# Mutating a minibinder against the ribonuclease P protein

The target was the protein component of ribonuclease P from Spirochaetaceae, or possibly one domain of it. In bacteria, this protein assists the catalytic RNA that trims the 5′ leader from precursor tRNAs.

Target sequence: MKENLTKNERLGKKSDLNRIFANGNTSKCYGAKILFLKSSLTYSRFAITIVRKFGNAVERNYTKRIFREFFRKQKFSIKESYDIVFVVYPGDFSYQNRLEQFNLLIKRANLVKSH

Starting minibinder, 94 residues: MMEVIFKNGKLKGVRFKSSSGVELELDAKEFVKAMLAGDEDEEEINKIFKGFTPKDMDEFLKELRKFFKTDEDGILYYKDENGNLIPVEDLLEQ

Modelled complex:
Amino acid sequence: MKENLTKNERLGKKSDLNRIFANGNTSKCYGAKILFLKSSLTYSRFAITIVRKFGNAVERNYTKRIFREFFRKQKFSIKESYDIVFVVYPGDFSYQNRLEQFNLLIKRANLVKSH
Amino acid sequence: MMEVIFKNGKLKGVRFKSSSGVELELDAKEFVKAMLAGDEDEEEINKIFKGFTPKDMDEFLKELRKFFKTDEDGILYYKDENGNLIPVEDLLEQ
């Protein structure tokens, strides 16, 4: 599958991540937290970070994949011009639990577009 | 449902079937490689679970946690019937 927009929308540079961790606004829920900071870009970027080694590689890979999917599917409803990092904690969370965490954090961060 | 397969006291593989009928079978080498993979192996892991729905993955991970544990140092353990943690490395053919 082509991922034309997700390539530009990923935060990969350590300096960008360090800046967000040092200066970003934070909100959290049970099982995850969000860091976010206004940027000068016309689109938003995101990253997912797993706090400490959790689970096996299958669980970590799957968790990263579903959070990227959540962002990709909702990006037109999320405010532009933000750098966004999700920090995910271990736990026996289902797919639906993780979707609820994602949605709750976006709402708490006031990142849902207004009409 | 997950089945952990032993032969002569050694791990031979893992078989899984979801409630929707999706199946997965890995020999011991494939299983360990998947469980201990690095981030650069992301696509290989994705291929193993091709066709799994989120429900299938929830079921697989729940079953996986019943029989296996990975500690903070990345060591993979098998959980026996008595709750003892046996390093999977000790269960592999030499």

The site centred on a target helix running from Ala57 to Glu69, together with the preceding loop and a neighbouring stretch from Gly91 to Tyr95. It offered nonpolar surface at Val58, Tyr62 and Tyr95, bordered by charges of both signs. The binder met it mainly with three helices. All the structures and binding changes described here are computed predictions, and none was observed experimentally.

## Design 1: Leu61→Asp and Glu72→Thr

By the model's reckoning, the Leu61→Asp, Glu72→Thr variant was a far weaker binder than its parent, meaning the best design so far, here the starting one. In helix 3, Leu61 had rested against target Glu59, while Glu72, in a loop, had only grazed target Lys53. The variant could not be placed reliably on the target. Putting a carboxylate beside a target glutamate was the likelier problem, although the mutations were not tested separately.

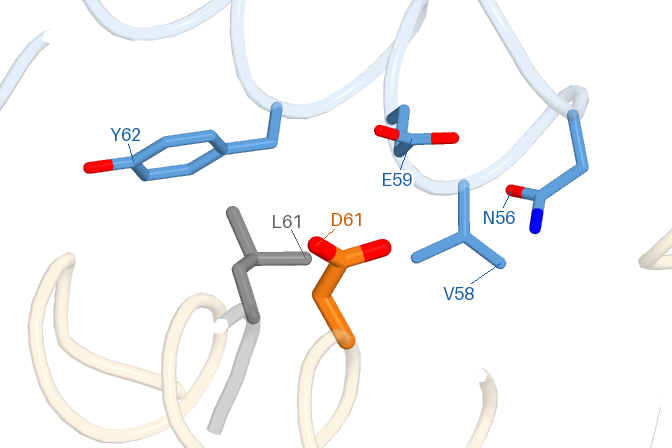
Leu61→Asp near target Asn56, Val58, Glu59 and Tyr62, with the old side chain in gray, the new one in orange and target residues in blue. The close-ups each come from a single predicted structure, whose polar contacts are dashed; the description keeps to bonds found in a majority of the models.

## Design 2: Glu42→Asn and Leu61→Tyr

With Glu42→Asn and Leu61→Tyr, the binder's predicted hold on the target was much weaker. Glu42, in helix 2, had lain against target Asn61 and formed a salt bridge with target Arg68. Again no trustworthy complex emerged. Both designs so far had removed binder Leu61, suggesting that its place beside target Glu59 suited neither a charge nor a bulky ring, though each carried a second mutation.

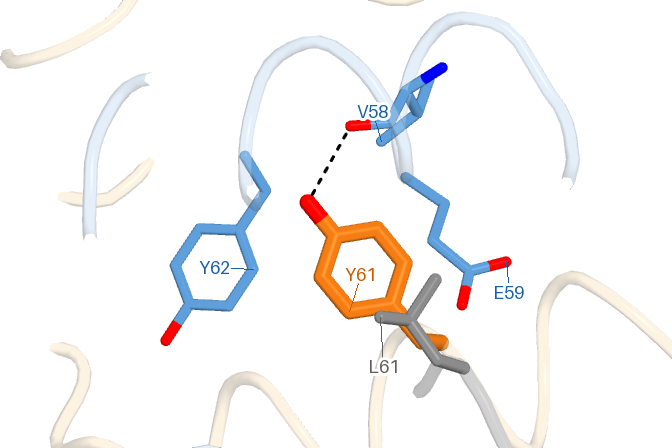
Leu61→Tyr with target Val58, Glu59 and Tyr62.

## Design 3: Arg65→Glu

Consider Arg65→Glu, which worsened predicted binding. From helix 3, the binder's arginine had formed salt bridges with target Glu59 and Asp92, whereas the glutamate found no lasting partner. This acidic corner of the site evidently favored a positive charge facing it.

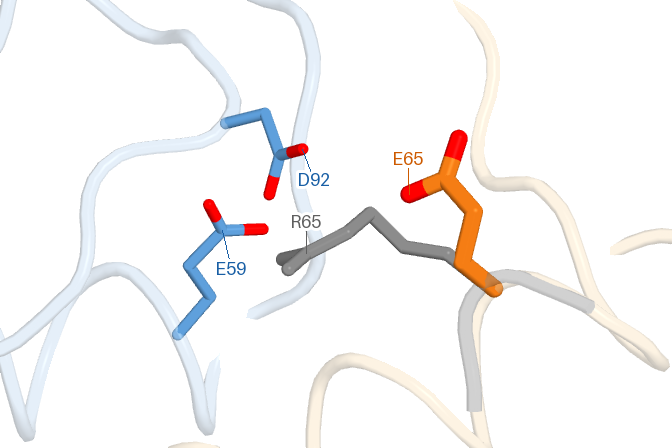
Arg65→Glu with target Glu59 and Asp92.

## Design 4: Ala37→Trp

Against the target, the Ala37→Trp variant was predicted to perform worse than the parent. This loop position only brushed target Ala57 and Arg60, both before and after, so the large ring gained no real packing. The contacts did not explain the loss.

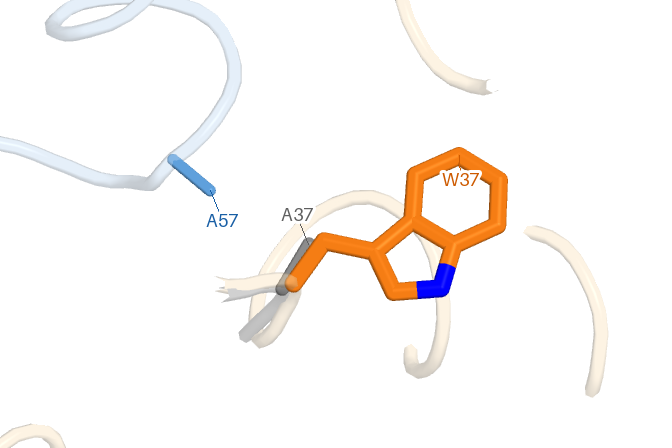
Ala37→Trp beside target Ala57.

## Design 5: Lys17→Ile and Asn46→Asp

For Lys17→Ile with Asn46→Asp, the model expected binding to stay about level. Position 17, in strand 2, had no settled contact with the target in either form. Asn46, in helix 2, had hydrogen-bonded to target Asn61 and Arg65; aspartate kept the first bond and turned the second into a salt bridge. Binder Glu42 also paired with target Lys64. Perhaps the new ion pairs merely repaid the cost of taking charges out of water. The starting design remained the parent.

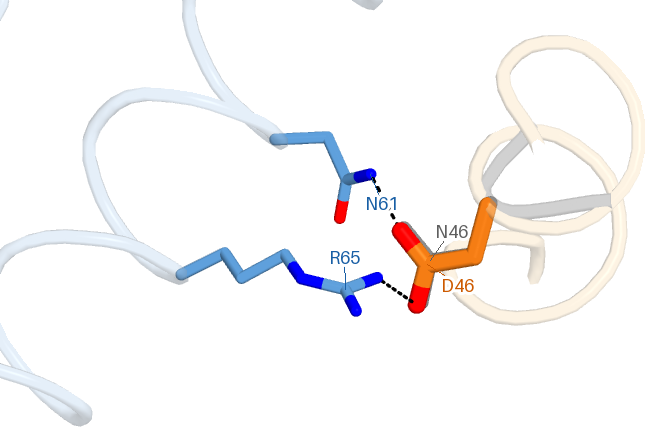
Asn46→Asp with target Asn61 and Arg65.

## Design 6: Ala34→Ile and Thr70→Val

The model judged the Ala34→Ile, Thr70→Val variant a stronger binder than the parent. In helix 1, Ala34 had scarcely reached target Ala57 and Val58, but isoleucine settled against that valine. In strand 4, Thr70 had lain against target Gly55, and its replacement met target Asn56. Binder Met35 and Ile45 meanwhile lost their packing with target Val58. Added nonpolar surface at the start of the target helix plausibly helped, though neither mutation could be credited alone. Both were carried forward.

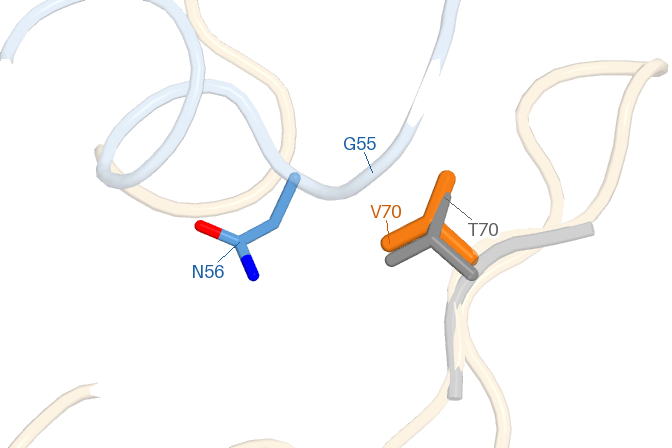
Thr70→Val with target Gly55 and Asn56.

## Design 7: Ile34→Leu and Asp58→Glu

In the Ile34→Leu, Asp58→Glu variant, the modelled grip on the target was weaker. Leucine still met target Val58. In helix 3, glutamate kept the aspartate's contact with target Ser94 and its hydrogen bond to the backbone of target Tyr95, and also reached target Tyr62.

Elsewhere, binder Phe60 and Leu61 gained packing against target Val58, but binder Met35 lost its backbone hydrogen bond to target Ala57, and packing at target Asn61 and Asp92 was reduced. Even these conservative changes seemed to disturb the seating of the helices.

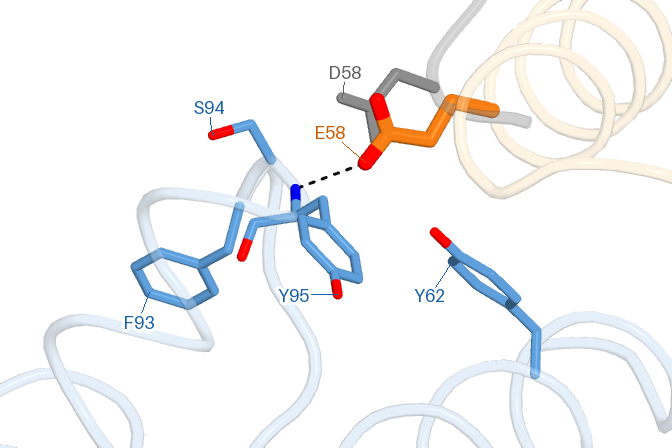
Asp58→Glu with target Tyr62, Phe93, Ser94 and Tyr95.

## Design 8: Phe49→Trp and Leu64→Lys

Next came Phe49→Trp with Leu64→Lys, which sharply reduced predicted binding. Phe49, in helix 2, had pressed against target Val58, and Leu64, in helix 3, had lightly touched target Asn56. The model found no convincing bound arrangement. The larger ring may have crowded the interface, or the lysine may have put a charge into nonpolar surroundings.

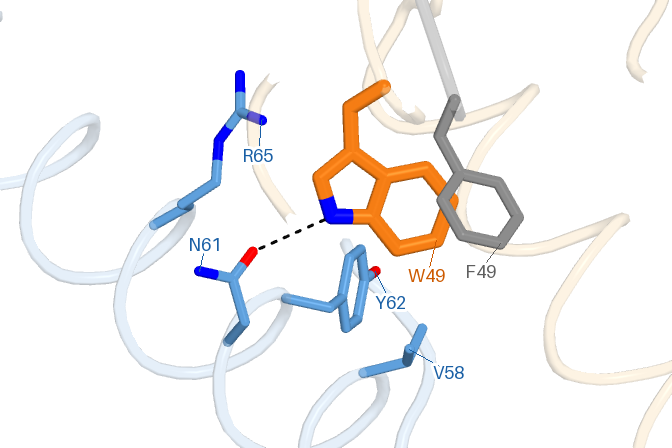
Phe49→Trp with target Val58, Asn61, Tyr62 and Arg65.

## Design 9: Leu64→Ile

The Leu64→Ile variant performed about on par with the parent in the predictions. Isoleucine skimmed target Asn56 just as leucine had, and the backbone of binder Ala37 gained a hydrogen bond to target Arg60. The position appeared to tolerate another aliphatic shape of the same size, but the mutation was not kept.

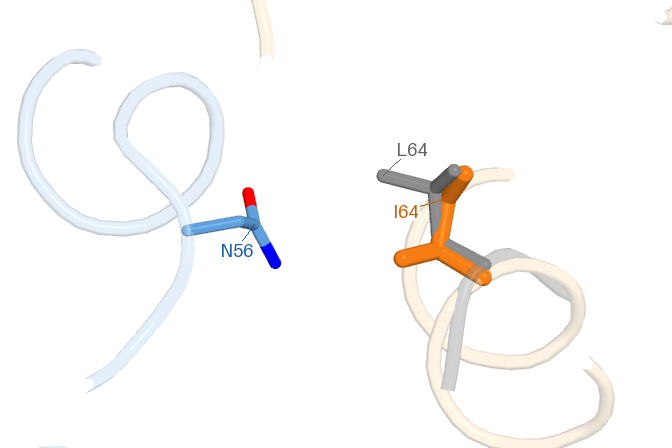
Leu64→Ile beside target Asn56.

## Design 10: Pro54→Phe

For Pro54→Phe, the model expected binding to fall. The proline, early in helix 3, had rested on target Tyr95. Phenylalanine kept that contact, spread over target Tyr62, Ile66 and Glu69, and hydrogen-bonded through its backbone to target Tyr62. Further hydrogen bonds linked binder Asp58 to that tyrosine and the binder's Ala37 backbone to target Arg60.

The richer contacts did not account for the result. Covering a target carboxylate with a nonpolar ring may have been costly, as may losing the proline's rigidity.

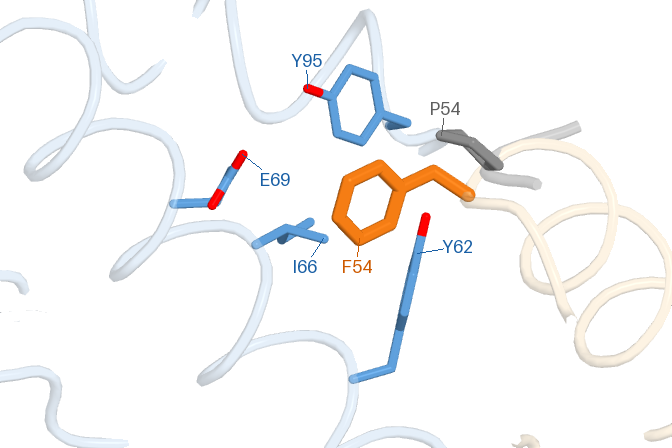
Pro54→Phe with target Tyr62, Ile66, Glu69 and Tyr95.

## Design 11: Met57→Lys and Lys62→Leu

By the model's estimate, the Met57→Lys, Lys62→Leu variant bound far more weakly than the parent. Both positions lay in helix 3, where Met57 had packed against target Tyr62 and Lys62 had made no persistent contact. With no dependable complex to inspect, suspicion fell mainly on position 57, where a charge replaced a hydrophobic interface residue.

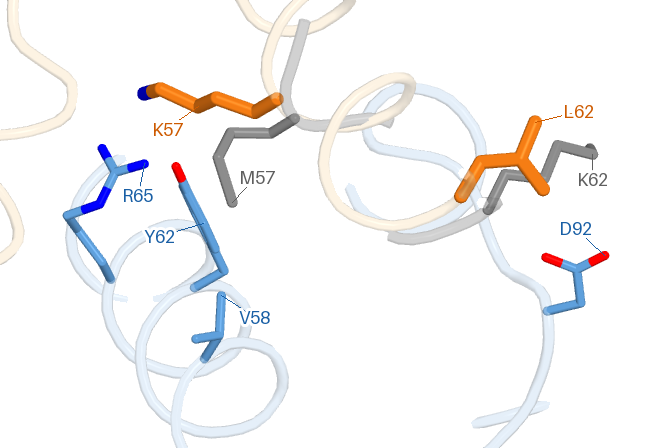
Met57→Lys and Lys62→Leu with target Val58, Tyr62, Arg65 and Asp92.

## Design 12: Leu36→Phe and Asn46→Ala

With Leu36→Phe and Asn46→Ala, the binder's computed hold loosened. Position 36, in helix 1, stayed at the fringe of target Ala57. Alanine at 46 gave up the hydrogen bond to target Asn61 and only grazed target Arg65, while binder Ile45 lost its packing against the same asparagine. Since aspartate had kept this bond and been tolerated, its loss was a reasonable explanation, though the phenylalanine may have contributed.

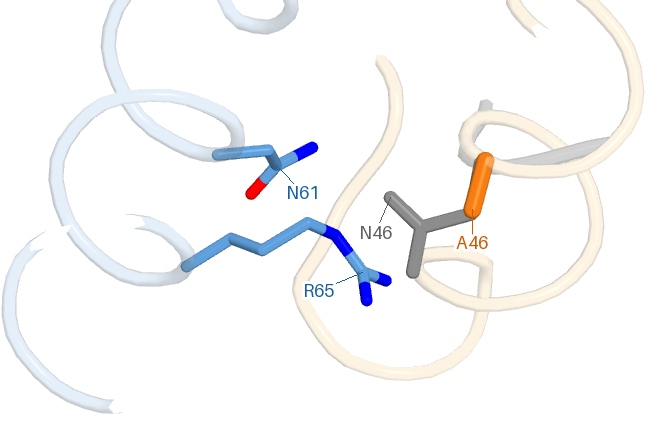
Asn46→Ala with target Asn61 and Arg65.

## Design 13: Glu42→Ser

Take Glu42→Ser, which improved predicted binding. The glutamate had packed against target Asn61 and paired with target Arg68. Serine gave up the salt bridge and hydrogen-bonded to the asparagine, and the binder's Ala37 backbone bonded to target Arg60. A short side chain making a local hydrogen bond was apparently worth more here than a flexible ion pair. This design became the parent.

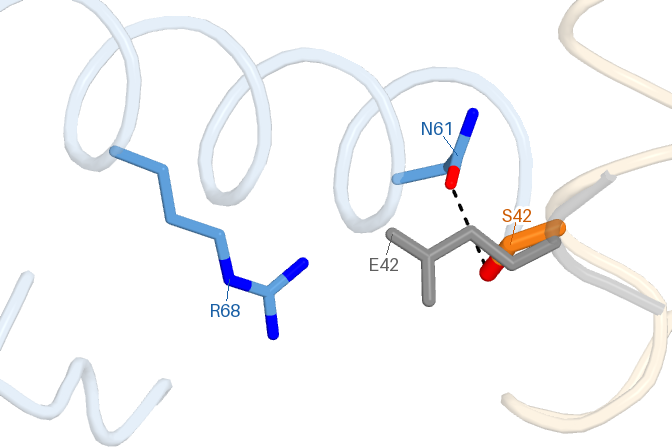
Glu42→Ser with target Asn61 and Arg68.

## Design 14: Ser42→Gln and Arg65→Gln

Against the target, the Ser42→Gln, Arg65→Gln variant fared worse than the new parent in the model. At binder position 42, the hydrogen bond to target Asn61 dwindled to a glancing contact. At 65, the salt bridges to target Glu59 and Asp92 disappeared, leaving only a light touch on the aspartate. Each glutamine removed a specific polar interaction, so either could have been responsible.

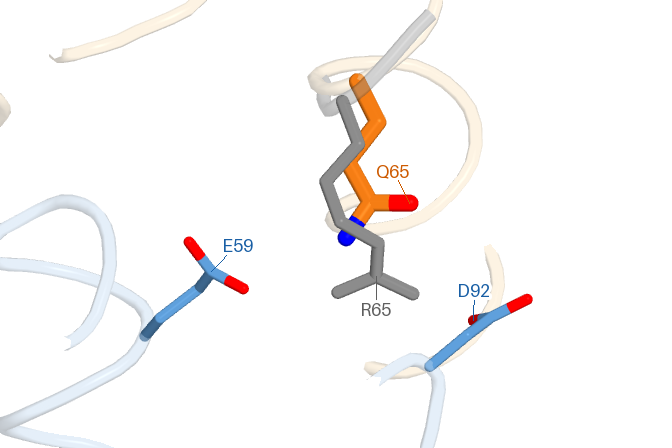
Arg65→Gln with target Glu59 and Asp92.

## Design 15: Ile45→Val and Pro54→Ile

For Ile45→Val with Pro54→Ile, binding was expected to drop. Ile45, in helix 2, had spanned target Ala57, Val58 and Asn61, and the shorter valine reached only the last. Isoleucine at 54 kept the contact with target Tyr95 and added target Arg65 and Ile66.

The binder also shifted on the site. Its Glu40 now met target Ala57 and formed a salt bridge with target Arg60, but its Ile34 left target Val58 and its Asp58 let go of target Ser94 and Tyr95. The new contacts seemed a poor exchange for the old, whichever mutation drove the movement.

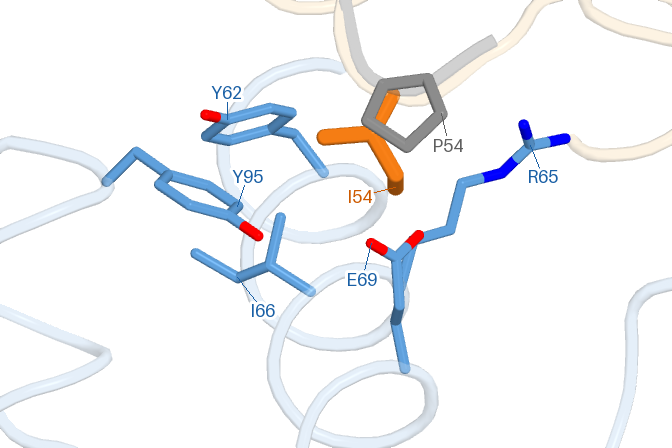
Pro54→Ile with target Tyr62, Arg65, Ile66, Glu69 and Tyr95, the old binder superimposed on the new pose.

## Design 16: Ile34→Ser and Arg65→Gln

The model rated the Ile34→Ser, Arg65→Gln variant a weaker binder than the parent. Serine hardly reached target Ala57 and Val58, much like the original alanine, and glutamine again forfeited the salt bridges to target Glu59 and Asp92. Binder Met35 moved against target Val58 and binder Asn46 against target Arg65, while binder Leu61 parted from target Tyr62. The result fitted a preference for nonpolar bulk at binder position 34 and positive charge at 65, without separating the two.

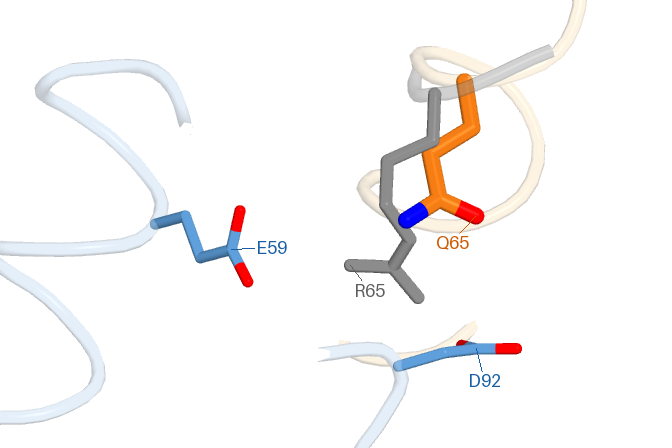
Arg65→Gln shown beside target Glu59 and Asp92.

## Design 17: Leu64→His

In the Leu64→His variant, the predicted hold on the target was weaker. Where leucine had merely brushed target Asn56, histidine packed against it and formed a hydrogen bond. Binder Met35 gained contact with target Val58, but binder Leu61 lost contact with target Tyr62. Taken with the tolerated isoleucine and the poor showing of the lysine-containing design, this suggested that position 64 served best as aliphatic support for its neighbours.

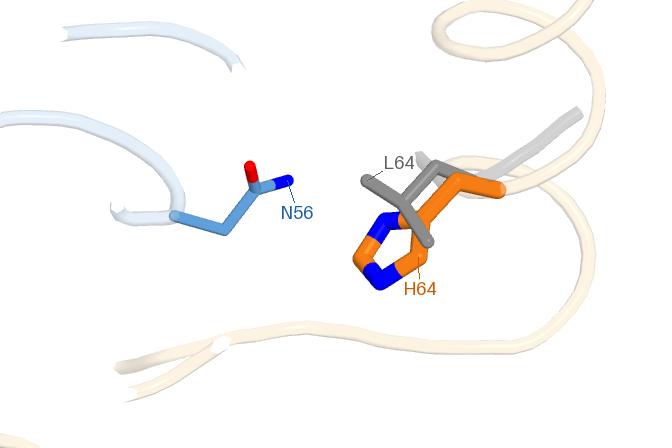
Leu64→His beside target Asn56.

## Design 18: Asp58→Gln and Phe60→His

Consider Asp58→Gln with Phe60→His, which greatly worsened modelled binding. Asp58 had lain against target Ser94 and Tyr95 and hydrogen-bonded to the latter's backbone, while Phe60, also in helix 3, had just reached target Val58. The variant had no reliable placement. Glutamine may have fitted the backbone bond poorly, or histidine may have unsettled the binder's own hydrophobic packing.

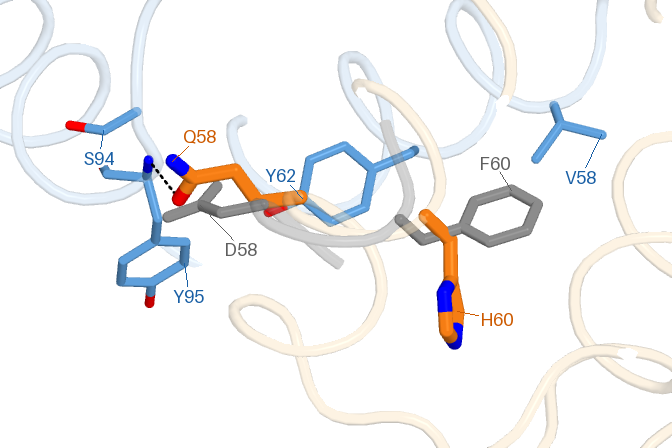
Asp58→Gln and Phe60→His with target Val58, Tyr62, Ser94 and Tyr95.

## Design 19: Pro54→His and Phe68→Ala

Against the target, the Pro54→His, Phe68→Ala variant was predicted to outperform the parent. Histidine kept the proline's contact with target Tyr95, packed against target Tyr62, and hydrogen-bonded to both that tyrosine and target Glu69. Position 68, in strand 4, made no consistent contact before or after. Binder Ile34 gained backbone-to-backbone hydrogen bonds with target Ala57 and Val58, and binder Leu61 reached that valine, although binder Val70 came away from target Asn56.

Unlike phenylalanine or isoleucine, histidine offered target Glu69 a polar partner, which may explain the difference. An indirect contribution from Phe68→Ala could not be excluded, and both mutations were kept.

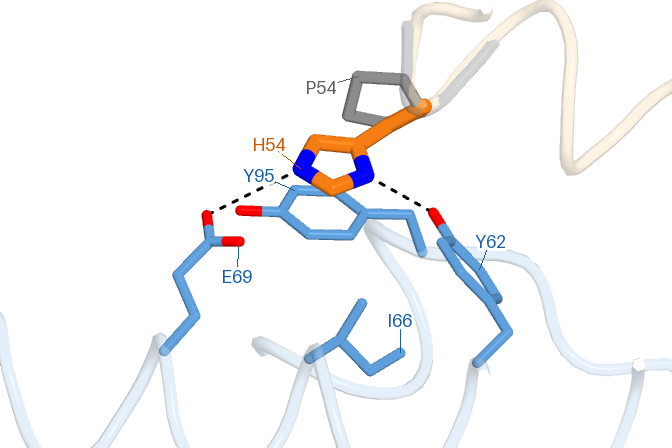
Pro54→His with target Tyr62, Ile66, Glu69 and Tyr95.

## The final design and what the target wants

Design 19 was the best overall, carrying Ala34→Ile, Glu42→Ser, Pro54→His, Phe68→Ala and Thr70→Val. It was predicted to bind far better than the starting design, and its interface was modelled with confidence.

Final sequence: MMEVIFKNGKLKGVRFKSSSGVELELDAKEFVKIMLAGDEDSEEINKIFKGFTHKDMDEFLKELRKFAKVDEDGILYYKDENGNLIPVEDLLEQ

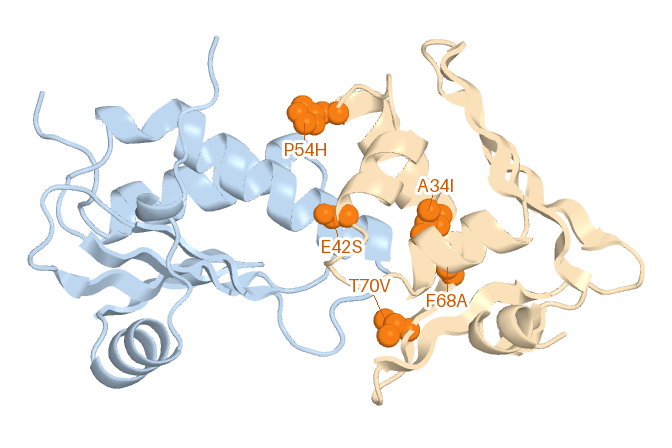
The whole final complex, with the target in pale blue, the binder in pale orange and the side chains that differ from the start as orange spheres.

The predictions favored a closely fitted hydrophobic centre over target Val58 and Tyr62, supplied by binder Ile34, Ile45, Phe49, Met57 and Leu61, with an aliphatic residue at 64. The backbone of binder residues 34 and 35 hydrogen-bonded to the start of the target helix.

Around that centre, they favored specific polar partners on the binder: arginine at 65 for target Glu59 and Asp92, aspartate at 58 for the target's Tyr95 backbone, and histidine at 54 for target Tyr62 and Glu69. Near target Asn61, asparagine or aspartate suited binder position 46 and serine suited 42, although the serine's hydrogen bond was not evident in the final complex. Several of these preferences rested on paired mutations and remain inferences.

The predictions argued against charges or larger rings in the hydrophobic centre, against removing the binder's positive charge at 65, and against tryptophan at 37 or a bulky, purely nonpolar residue at 54. Extra contacts alone were a poor guide, and the model tended to prefer side chains that matched the size and polarity of the surface they faced.